Biochemist: The target is ribonuclease P/MRP protein subunit POP5 from Neoptera, with this sequence: MVRFKYRYFTVQMSLQVKKLSLFEPFYIKQESITTALRNKIKELHGDYGVAAVEFGLQVKYCNPHTQIILVRAQHGAHRYVASALPFVKLIEDHPVTLKTLYTGTSLRHCFLFLMRYQKFHLKKIWHLLQEEQKKLMESAFLNVKLDKLTEKMK

The starting minibinder is: HSEEEEARELMREAVKELKAKLERMTADGSDRGKNRAFDLLMLFAMEYEKIITDEQIDELLEVF

Backbone model:
């Protein structure tokens, strides 16, 4: 029998040369993040390490405002990712530091962590991006029912 | 009480509709669609954190 399990790394990326405000997005390709990780894993662990992570390593989420990254790896092989994360110093020619905030066994555990960790940021973005997000909610049946739900909870 | 029950029923309906929307947003498999859907789910869960259940969050996360 094969048990298929993942491990998830919630990672804060910090730019070493440039300070960003909460309202100033910084876009990095998610492929560049996985490439940087694979390259570092090859440097530290050789071709065995790269092969071990090849099919499981994926960036599941990247927030351009908070620089929070969610990285998935297969159980077992995730140890190569864990060892490499502190040594990644350059992504797309930008000097960076990666700090693991949380390691979870499920997407839900990381989602709940992120929800609380980014709570203040997400609420600020809601006000700043309200028209775009409001259109997403208004285009769905949800807005009528959600307005009624919000009224009952106040 | 009945107000709490009504809120829970409305939430069950909202979760169903939100799940369908998240599925549409992620259908093309793009990173942009997935990231926007994930953010929408987090905003929704934060807005209704007193009503939404862990089981409902799990159901919505099946999309990802």
């Amino acid at each position: 029998m094969v048990r298929f399990k993942y491990r998830y790394f919630t990672v804060q990326m910090s730019l070493q040369v440039k300070k960003l405000s909460l309202f100033e997005p910084f876009y990095i390709k998610q492929e560049s993040i996985t490439t940087a990780l694979r390259n570092k894993i090859k440097e530290l662990h050789g071709d065995y390490g790269v092969a071990a992570v090849e099919f499981g390593l994926q960036v599941k989420y990247c927030n351009p405002h908070t620089q929070i990254i969610l990285v998935r790896a297969q159980h077992g092989a995730h140890r190569y990712v864990a060892s490499a994360l502190p040594f990644v110093k350059l992504i797309e020619d930008h000097p960076v530091t990666l700090k693991t905030l949380y390691t979870g066994t499920s997407l839900r555990h990381c989602f709940l962590f992120l929800m609380r960790y980014q709570k203040f940021h997400l609420k600020k973005i809601w006000h700043l991006l309200q028209e775009e997000q409001k259109k997403l909610m208004e285009s769905a049946f949800l807005n009528v029912k959600l307005d009624k739900l919000t009224e009952k909870m106040k | 009480h009945s107000e709490e029950e009504e809120a829970r029923e409305l939430m069950r309906e909202a979760v169903k509709e939100l799940k369908a929307k998240l599925e549409r947003m992620t259908a093309d498999g793009s990173d942009r669609g997935k990231n926007r859907a994930f953010d929408l789910l987090m905003l929704f869960a934060m807005e209704y954190e007193k009503i939404i259940t862990d089981e409902q969050i799990d159901e919505l996360l099946e999309v990802f």

Structural biologist: Every structure and binding effect we discuss is computed, not measured.

Biochemist: The first trial changes the binder by Lys21→Arg + Phe38→Leu + Tyr48→His + Leu61→Phe. How does it fare?

Structural biologist: It is predicted to weaken binding greatly, and no reliable pose emerges. In the starting design, binder Phe38 and Leu61 both rest against target Phe111, while binder Tyr48 hydrogen-bonds to the target's Thr150 and Leu146 backbone. Reshaping these side chains may spoil the fit, but no single replacement can be blamed.

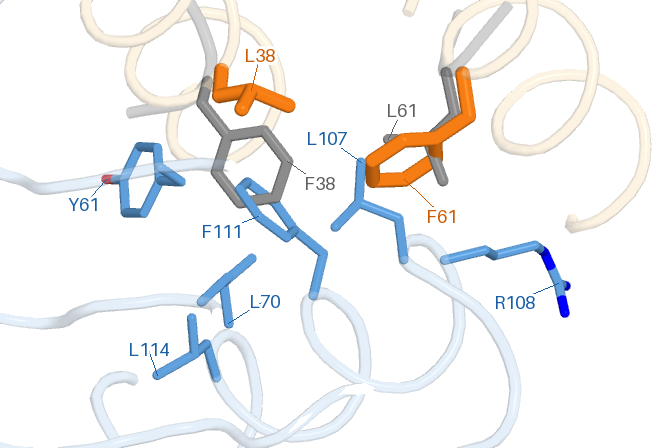
Phe38→Leu and Leu61→Phe near target Tyr61, Leu107 and Phe111, with old side chains gray, new ones orange and target residues blue. Only one of the repeated predictions is pictured each time, with dashes for its possible hydrogen bonds; only those that persist from model to model count as bonds in the text.

Biochemist: What about Asp39→Ala + Leu41→Ala + Leu61→Ile + Phe64→Val?

Structural biologist: The calculation strongly disfavors it and cannot place the binder with confidence. Alanine cannot keep Asp39's hydrogen bond to target Tyr61, and binder Leu41 and Leu61 both lie against target Phe111. Which change matters is unresolved.

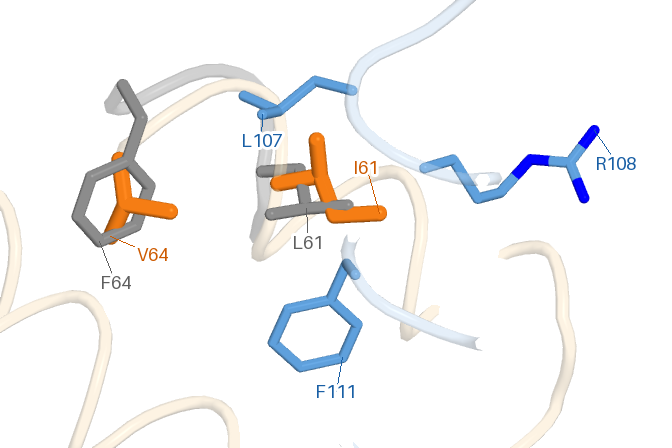
Leu61→Ile and Phe64→Val near target Leu107, Arg108 and Phe111, with the variant overlaid on the earlier pose.

Biochemist: And Asn35→Ile alone?

Structural biologist: Predicted binding is essentially unchanged, so the starting design remains the incumbent. Asparagine hydrogen-bonds to the target's Gln30 and Cys62 backbone. Isoleucine gives up those bonds but sits against target Tyr61, Cys62 and Pro64, and binder Asp31 and Asp39 gain hydrogen bonds nearby. The gains and losses may cancel.

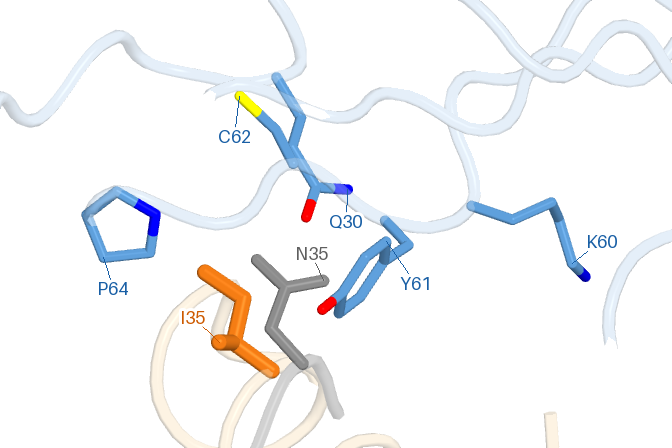
Asn35→Ile among target Gln30, Tyr61, Cys62 and Pro64.

Biochemist: What does Glu17→Ile + Asn35→Phe + Glu49→Tyr + Phe64→Val do?

Structural biologist: It is heavily disfavored by the calculation, with no dependable pose. The replacements remove Asn35's hydrogen bonds and Glu49's salt bridge to target Lys119. Since isoleucine is tolerated at binder position 35, losing those hydrogen bonds alone seems an unlikely explanation.

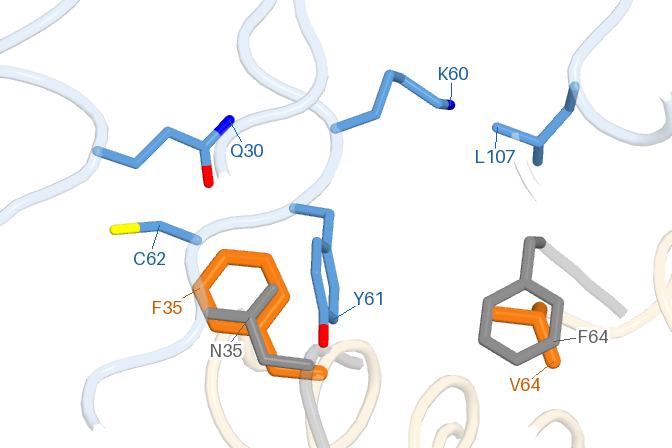
Asn35→Phe and Phe64→Val near target Gln30, Tyr61, Cys62 and Leu107.

Biochemist: How about Glu47→Tyr?

Structural biologist: That one replacement is predicted to weaken binding sharply and leaves the pose uncertain. Binder Glu47, on the second helix, only grazes target Thr150, so its contacts do not explain the result.

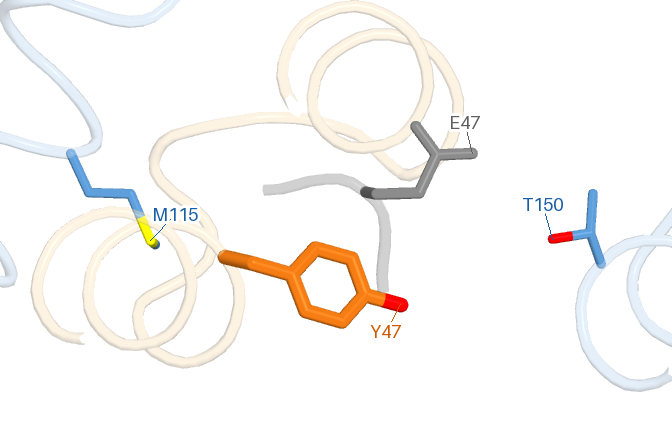
Glu47→Tyr near target Met115 and Thr150, with the variant overlaid on the earlier pose.

Biochemist: Next comes Glu13→Leu + Met25→Phe + Asn35→Leu + Leu61→Ile.

Structural biologist: The calculation disfavors it by a wide margin and settles on no trustworthy pose. Leucine can supply neither Glu13's salt bridge to target Lys145 nor Asn35's hydrogen bonds. Leu61→Ile also moves a branch point beside target Leu107, Arg108 and Phe111, but these effects cannot be separated.

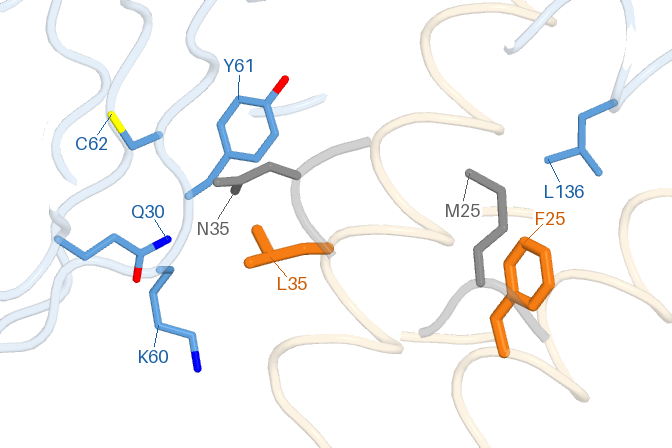
Asn35→Leu and Met25→Phe near target Gln30, Tyr61, Cys62 and Leu136.

Biochemist: What happens with Glu6→His?

Structural biologist: The calculation is indifferent to it. Glutamate, on the binder's first helix, forms a salt bridge with target Lys152, which histidine merely brushes. Binder Glu13 also loses its bridge to target Lys145, suggesting these charge pairs contribute little.

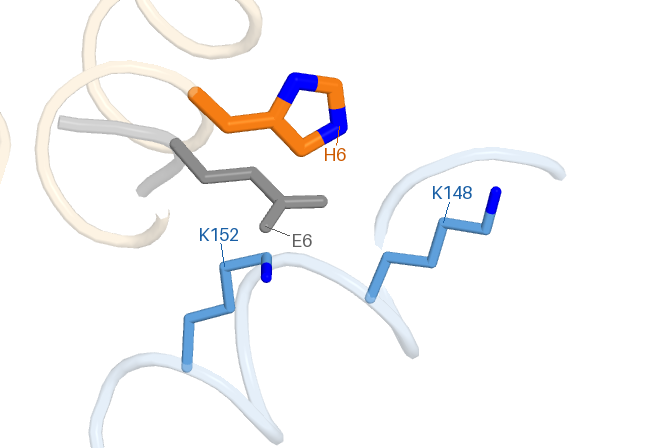
Glu6→His beside target Lys148 and Lys152.

Biochemist: And Lys34→Ala + Phe38→Ile + Glu49→Pro + Leu61→Lys?

Structural biologist: Predicted binding is far weaker, and the binder has no convincing placement. Binder Phe38 loses the ring that meets target Tyr61, Leu70 and Phe111, and proline cannot keep Glu49's salt bridge. Lysine at binder position 61 would bring positive charge toward target Arg108. Any of these could contribute.

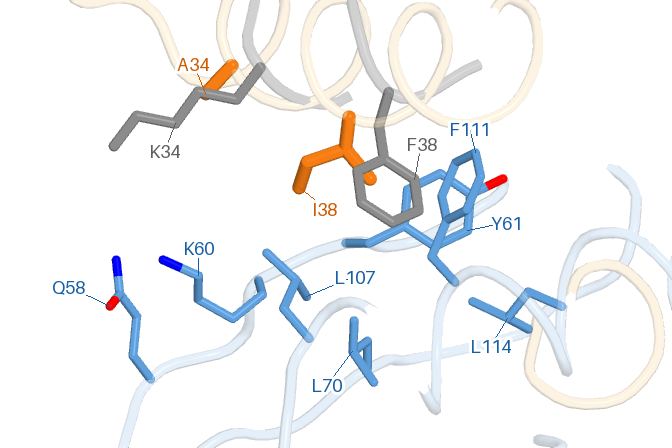
Phe38→Ile and Lys34→Ala near target Gln58, Tyr61, Leu70 and Phe111, with the variant overlaid on the earlier pose.

Biochemist: What about Lys21→Glu?

Structural biologist: It is predicted to strengthen binding and becomes the incumbent. Lysine, on the binder's first helix, only skims target Ser139 and Ala140, whereas glutamate settles against Ala140. The target is rich in lysine and arginine, so the charge reversal may help, although no new salt bridge appears.

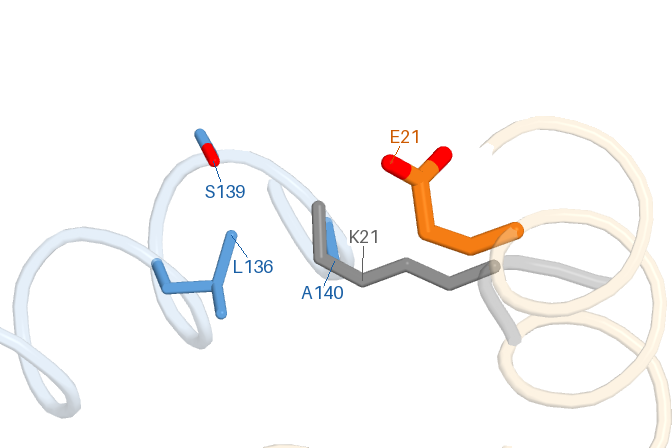
Lys21→Glu beside target Leu136, Ser139 and Ala140.

Biochemist: With Glu21 in place, how does Phe44→His do?

Structural biologist: It is disfavored by the calculation, so the incumbent stays. Binder Phe44 lies against target Phe141. With histidine, the pose shifts, the side chain meets target Leu149 instead, and binder Ala7 and Leu10 lose contacts. A smaller, more polar ring probably suits this hydrophobic surface less well.

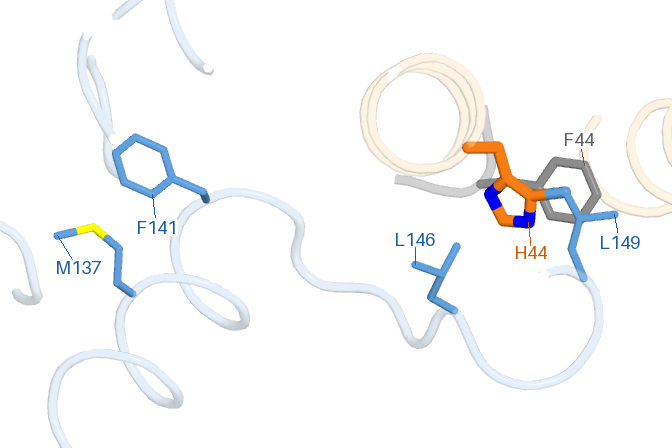
Phe44→His among target Met137, Phe141, Leu146 and Leu149.

Biochemist: And Arg36→Leu?

Structural biologist: The calculation favors it, and it joins Glu21 in the new incumbent. Binder Arg36 pairs with target Glu132 in the starting model, but by this stage only grazes target Leu136. Leucine nestles against target Gln133, while binder Phe38 gains contact with target Leu114 and binder Met42 with target Tyr61, though some other contacts go. Trading an unpaired charge for a compact nonpolar side chain may seat the second helix better.

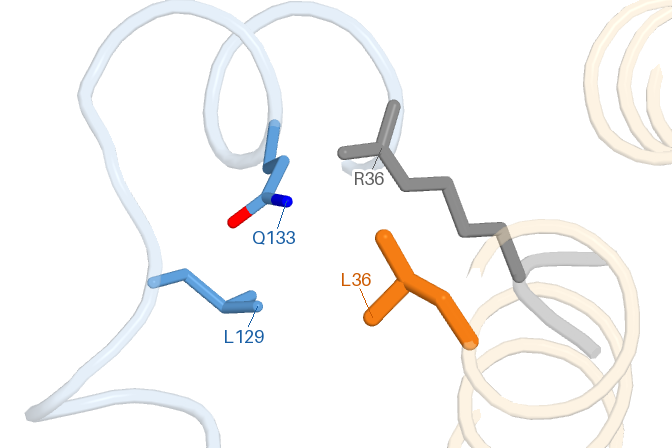
Arg36→Leu beside target Leu129 and Gln133.

Biochemist: What does Leu10→Phe do?

Structural biologist: It leaves predicted binding about level and is not kept. In the incumbent, binder Leu10 has no lasting contact with the target. Phenylalanine reaches target Leu149, and binder Glu47 gains a hydrogen bond to target Thr150, but neither brings a clear benefit.

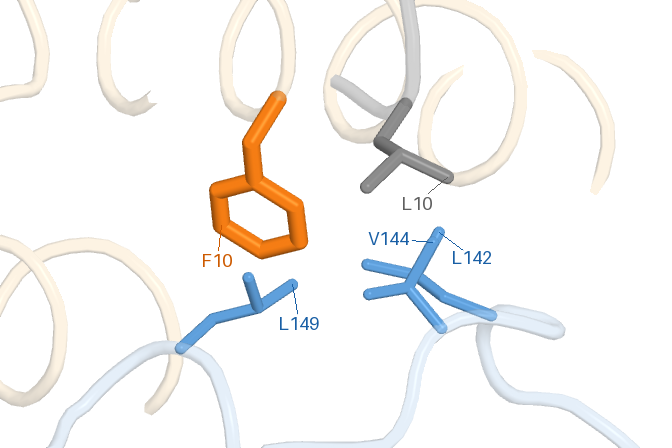
Leu10→Phe near target Leu142, Val144 and Leu149.

Biochemist: How about Ala45→Val?

Structural biologist: It is neither favored nor disfavored, so alanine stays. Valine keeps alanine's contact with target Phe111 and adds target Met115. There seems to be room here on the binder's second helix, yet filling it brings no evident gain.

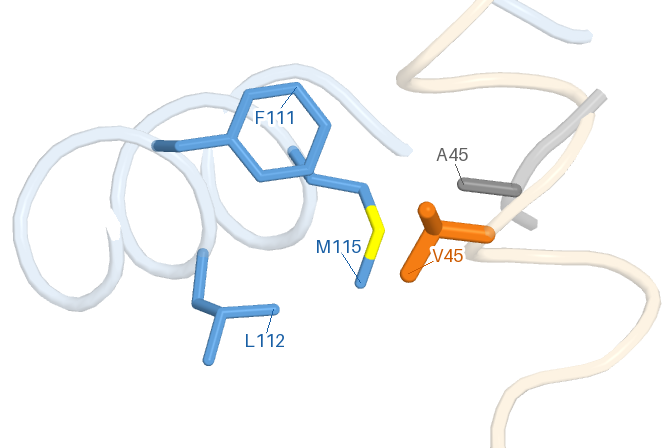
Ala45→Val beside target Phe111, Leu112 and Met115.

Biochemist: What comes of Ala7→Leu + Leu41→Ala + Leu43→Tyr + Gln56→Glu?

Structural biologist: Together they are predicted to strengthen binding, and all pass into the incumbent. Binder position 43 trades target Leu122 for Ile125 while keeping Met137, and binder Ala41 still touches target Phe111. Binder positions 7 and 56 make no persistent target contact before or after. The pose shifts, bringing binder Glu21 and Met25 onto target Gln133 and giving binder Asp39 a hydrogen bond to target His121. A larger side chain at 43 and a smaller one at 41 may reseat the helix, but the credit belongs to the set.

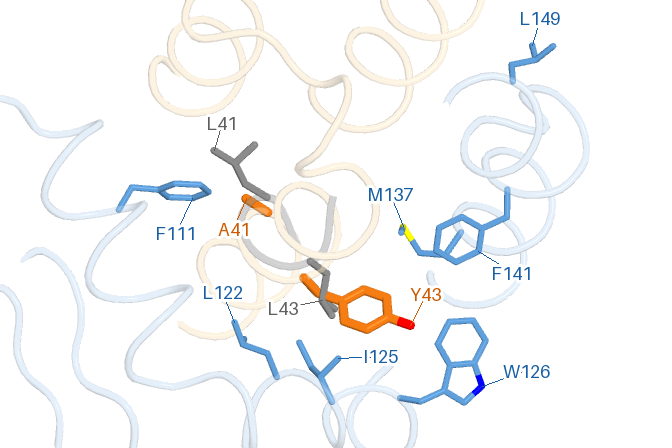
Leu43→Tyr and Leu41→Ala near target Phe111, Leu122, Ile125 and Met137.

Biochemist: And Asp39→Tyr on that background?

Structural biologist: The calculation strongly disfavors it, so aspartate stays. Binder Asp39 hydrogen-bonds to target Tyr61 and His121. Tyrosine still touches target Leu122 and Ile125 but loses those bonds, and the binder shifts, pulling its Glu21 and Met25 off target Gln133. This site appears to need a short hydrogen-bond acceptor.

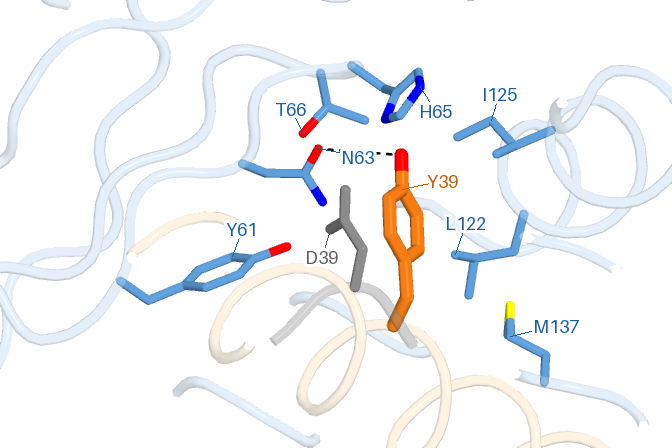
Asp39→Tyr among target Tyr61, Asn63, Leu122 and Ile125.

Biochemist: What about Leu10→Trp + Asp31→Asn + Ala41→Leu + Ile51→Asn?

Structural biologist: It is predicted to weaken binding greatly. Binder Trp10 reaches target Lys145, binder Asn31 adds a hydrogen bond to target Gln30, binder Leu41 touches target Phe111, and binder position 51 stays clear of the target. Yet the pose moves, and binder Glu21 and Met25 again leave target Gln133. The added bulk may be responsible, but no replacement is isolated.

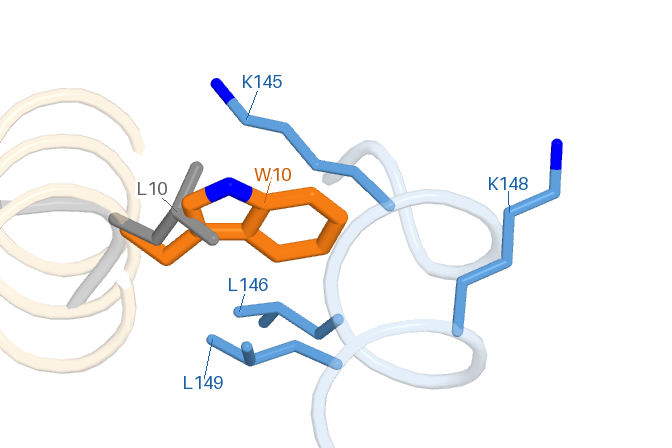
Leu10→Trp near target Lys145, Leu146, Lys148 and Leu149, with the old binder overlaid on the new pose.

Biochemist: Which design is best overall?

Structural biologist: The one carrying Ala7→Leu + Lys21→Glu + Arg36→Leu + Leu41→Ala + Leu43→Tyr + Gln56→Glu. It is predicted to bind far more strongly than the start, with a confidently modelled interface. Its sequence is: HSEEEELRELMREAVKELKAELERMTADGSDRGKNLAFDLAMYFAMEYEKIITDEEIDELLEVF

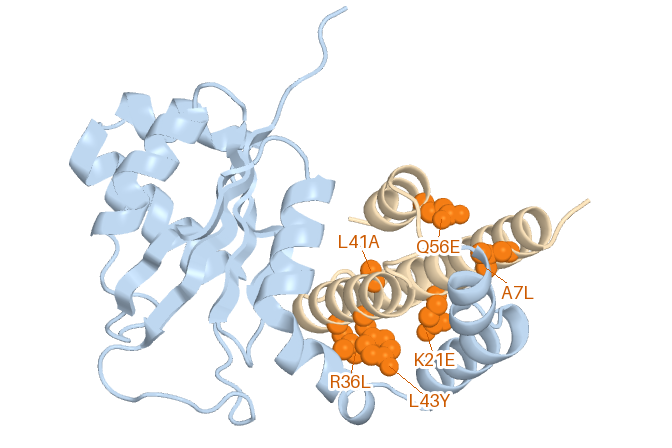
The final complex, with the target pale blue, the binder pale orange and side chains that differ from the start as orange spheres.

Biochemist: So what does this target want from a binder?

Structural biologist: The predictions favor a largely hydrophobic second helix with well-placed polar anchors. Binder Phe38, Met42 and Leu61 gather around target Phe111, with small side chains sufficing at 41 and 45. Binder Met46 covers target Met115 and Leu122, while binder Leu36, Leu40, Tyr43, Phe44 and Tyr48 cover the target surface from Ile125 through Met137 to Phe141.

Binder position 39 favors aspartate, bonded to target Tyr61 and His121, whereas 35 accepts asparagine or isoleucine. Glutamate is preferred over lysine at binder position 21, and leucine over arginine at 36. In the final model, acidic binder residues also meet target arginines: Glu49 pairs with Arg116, and Asp54 and Asp58 with Arg108, though none is tested alone.

The predictions argue against tyrosine at binder position 39 or 47 and histidine at 44. Every set altering binder Phe38 or Leu61 also fares badly, which suggests caution without proving either essential. Extra bulk at binder position 10 or 45 adds contact without a predicted gain in binding.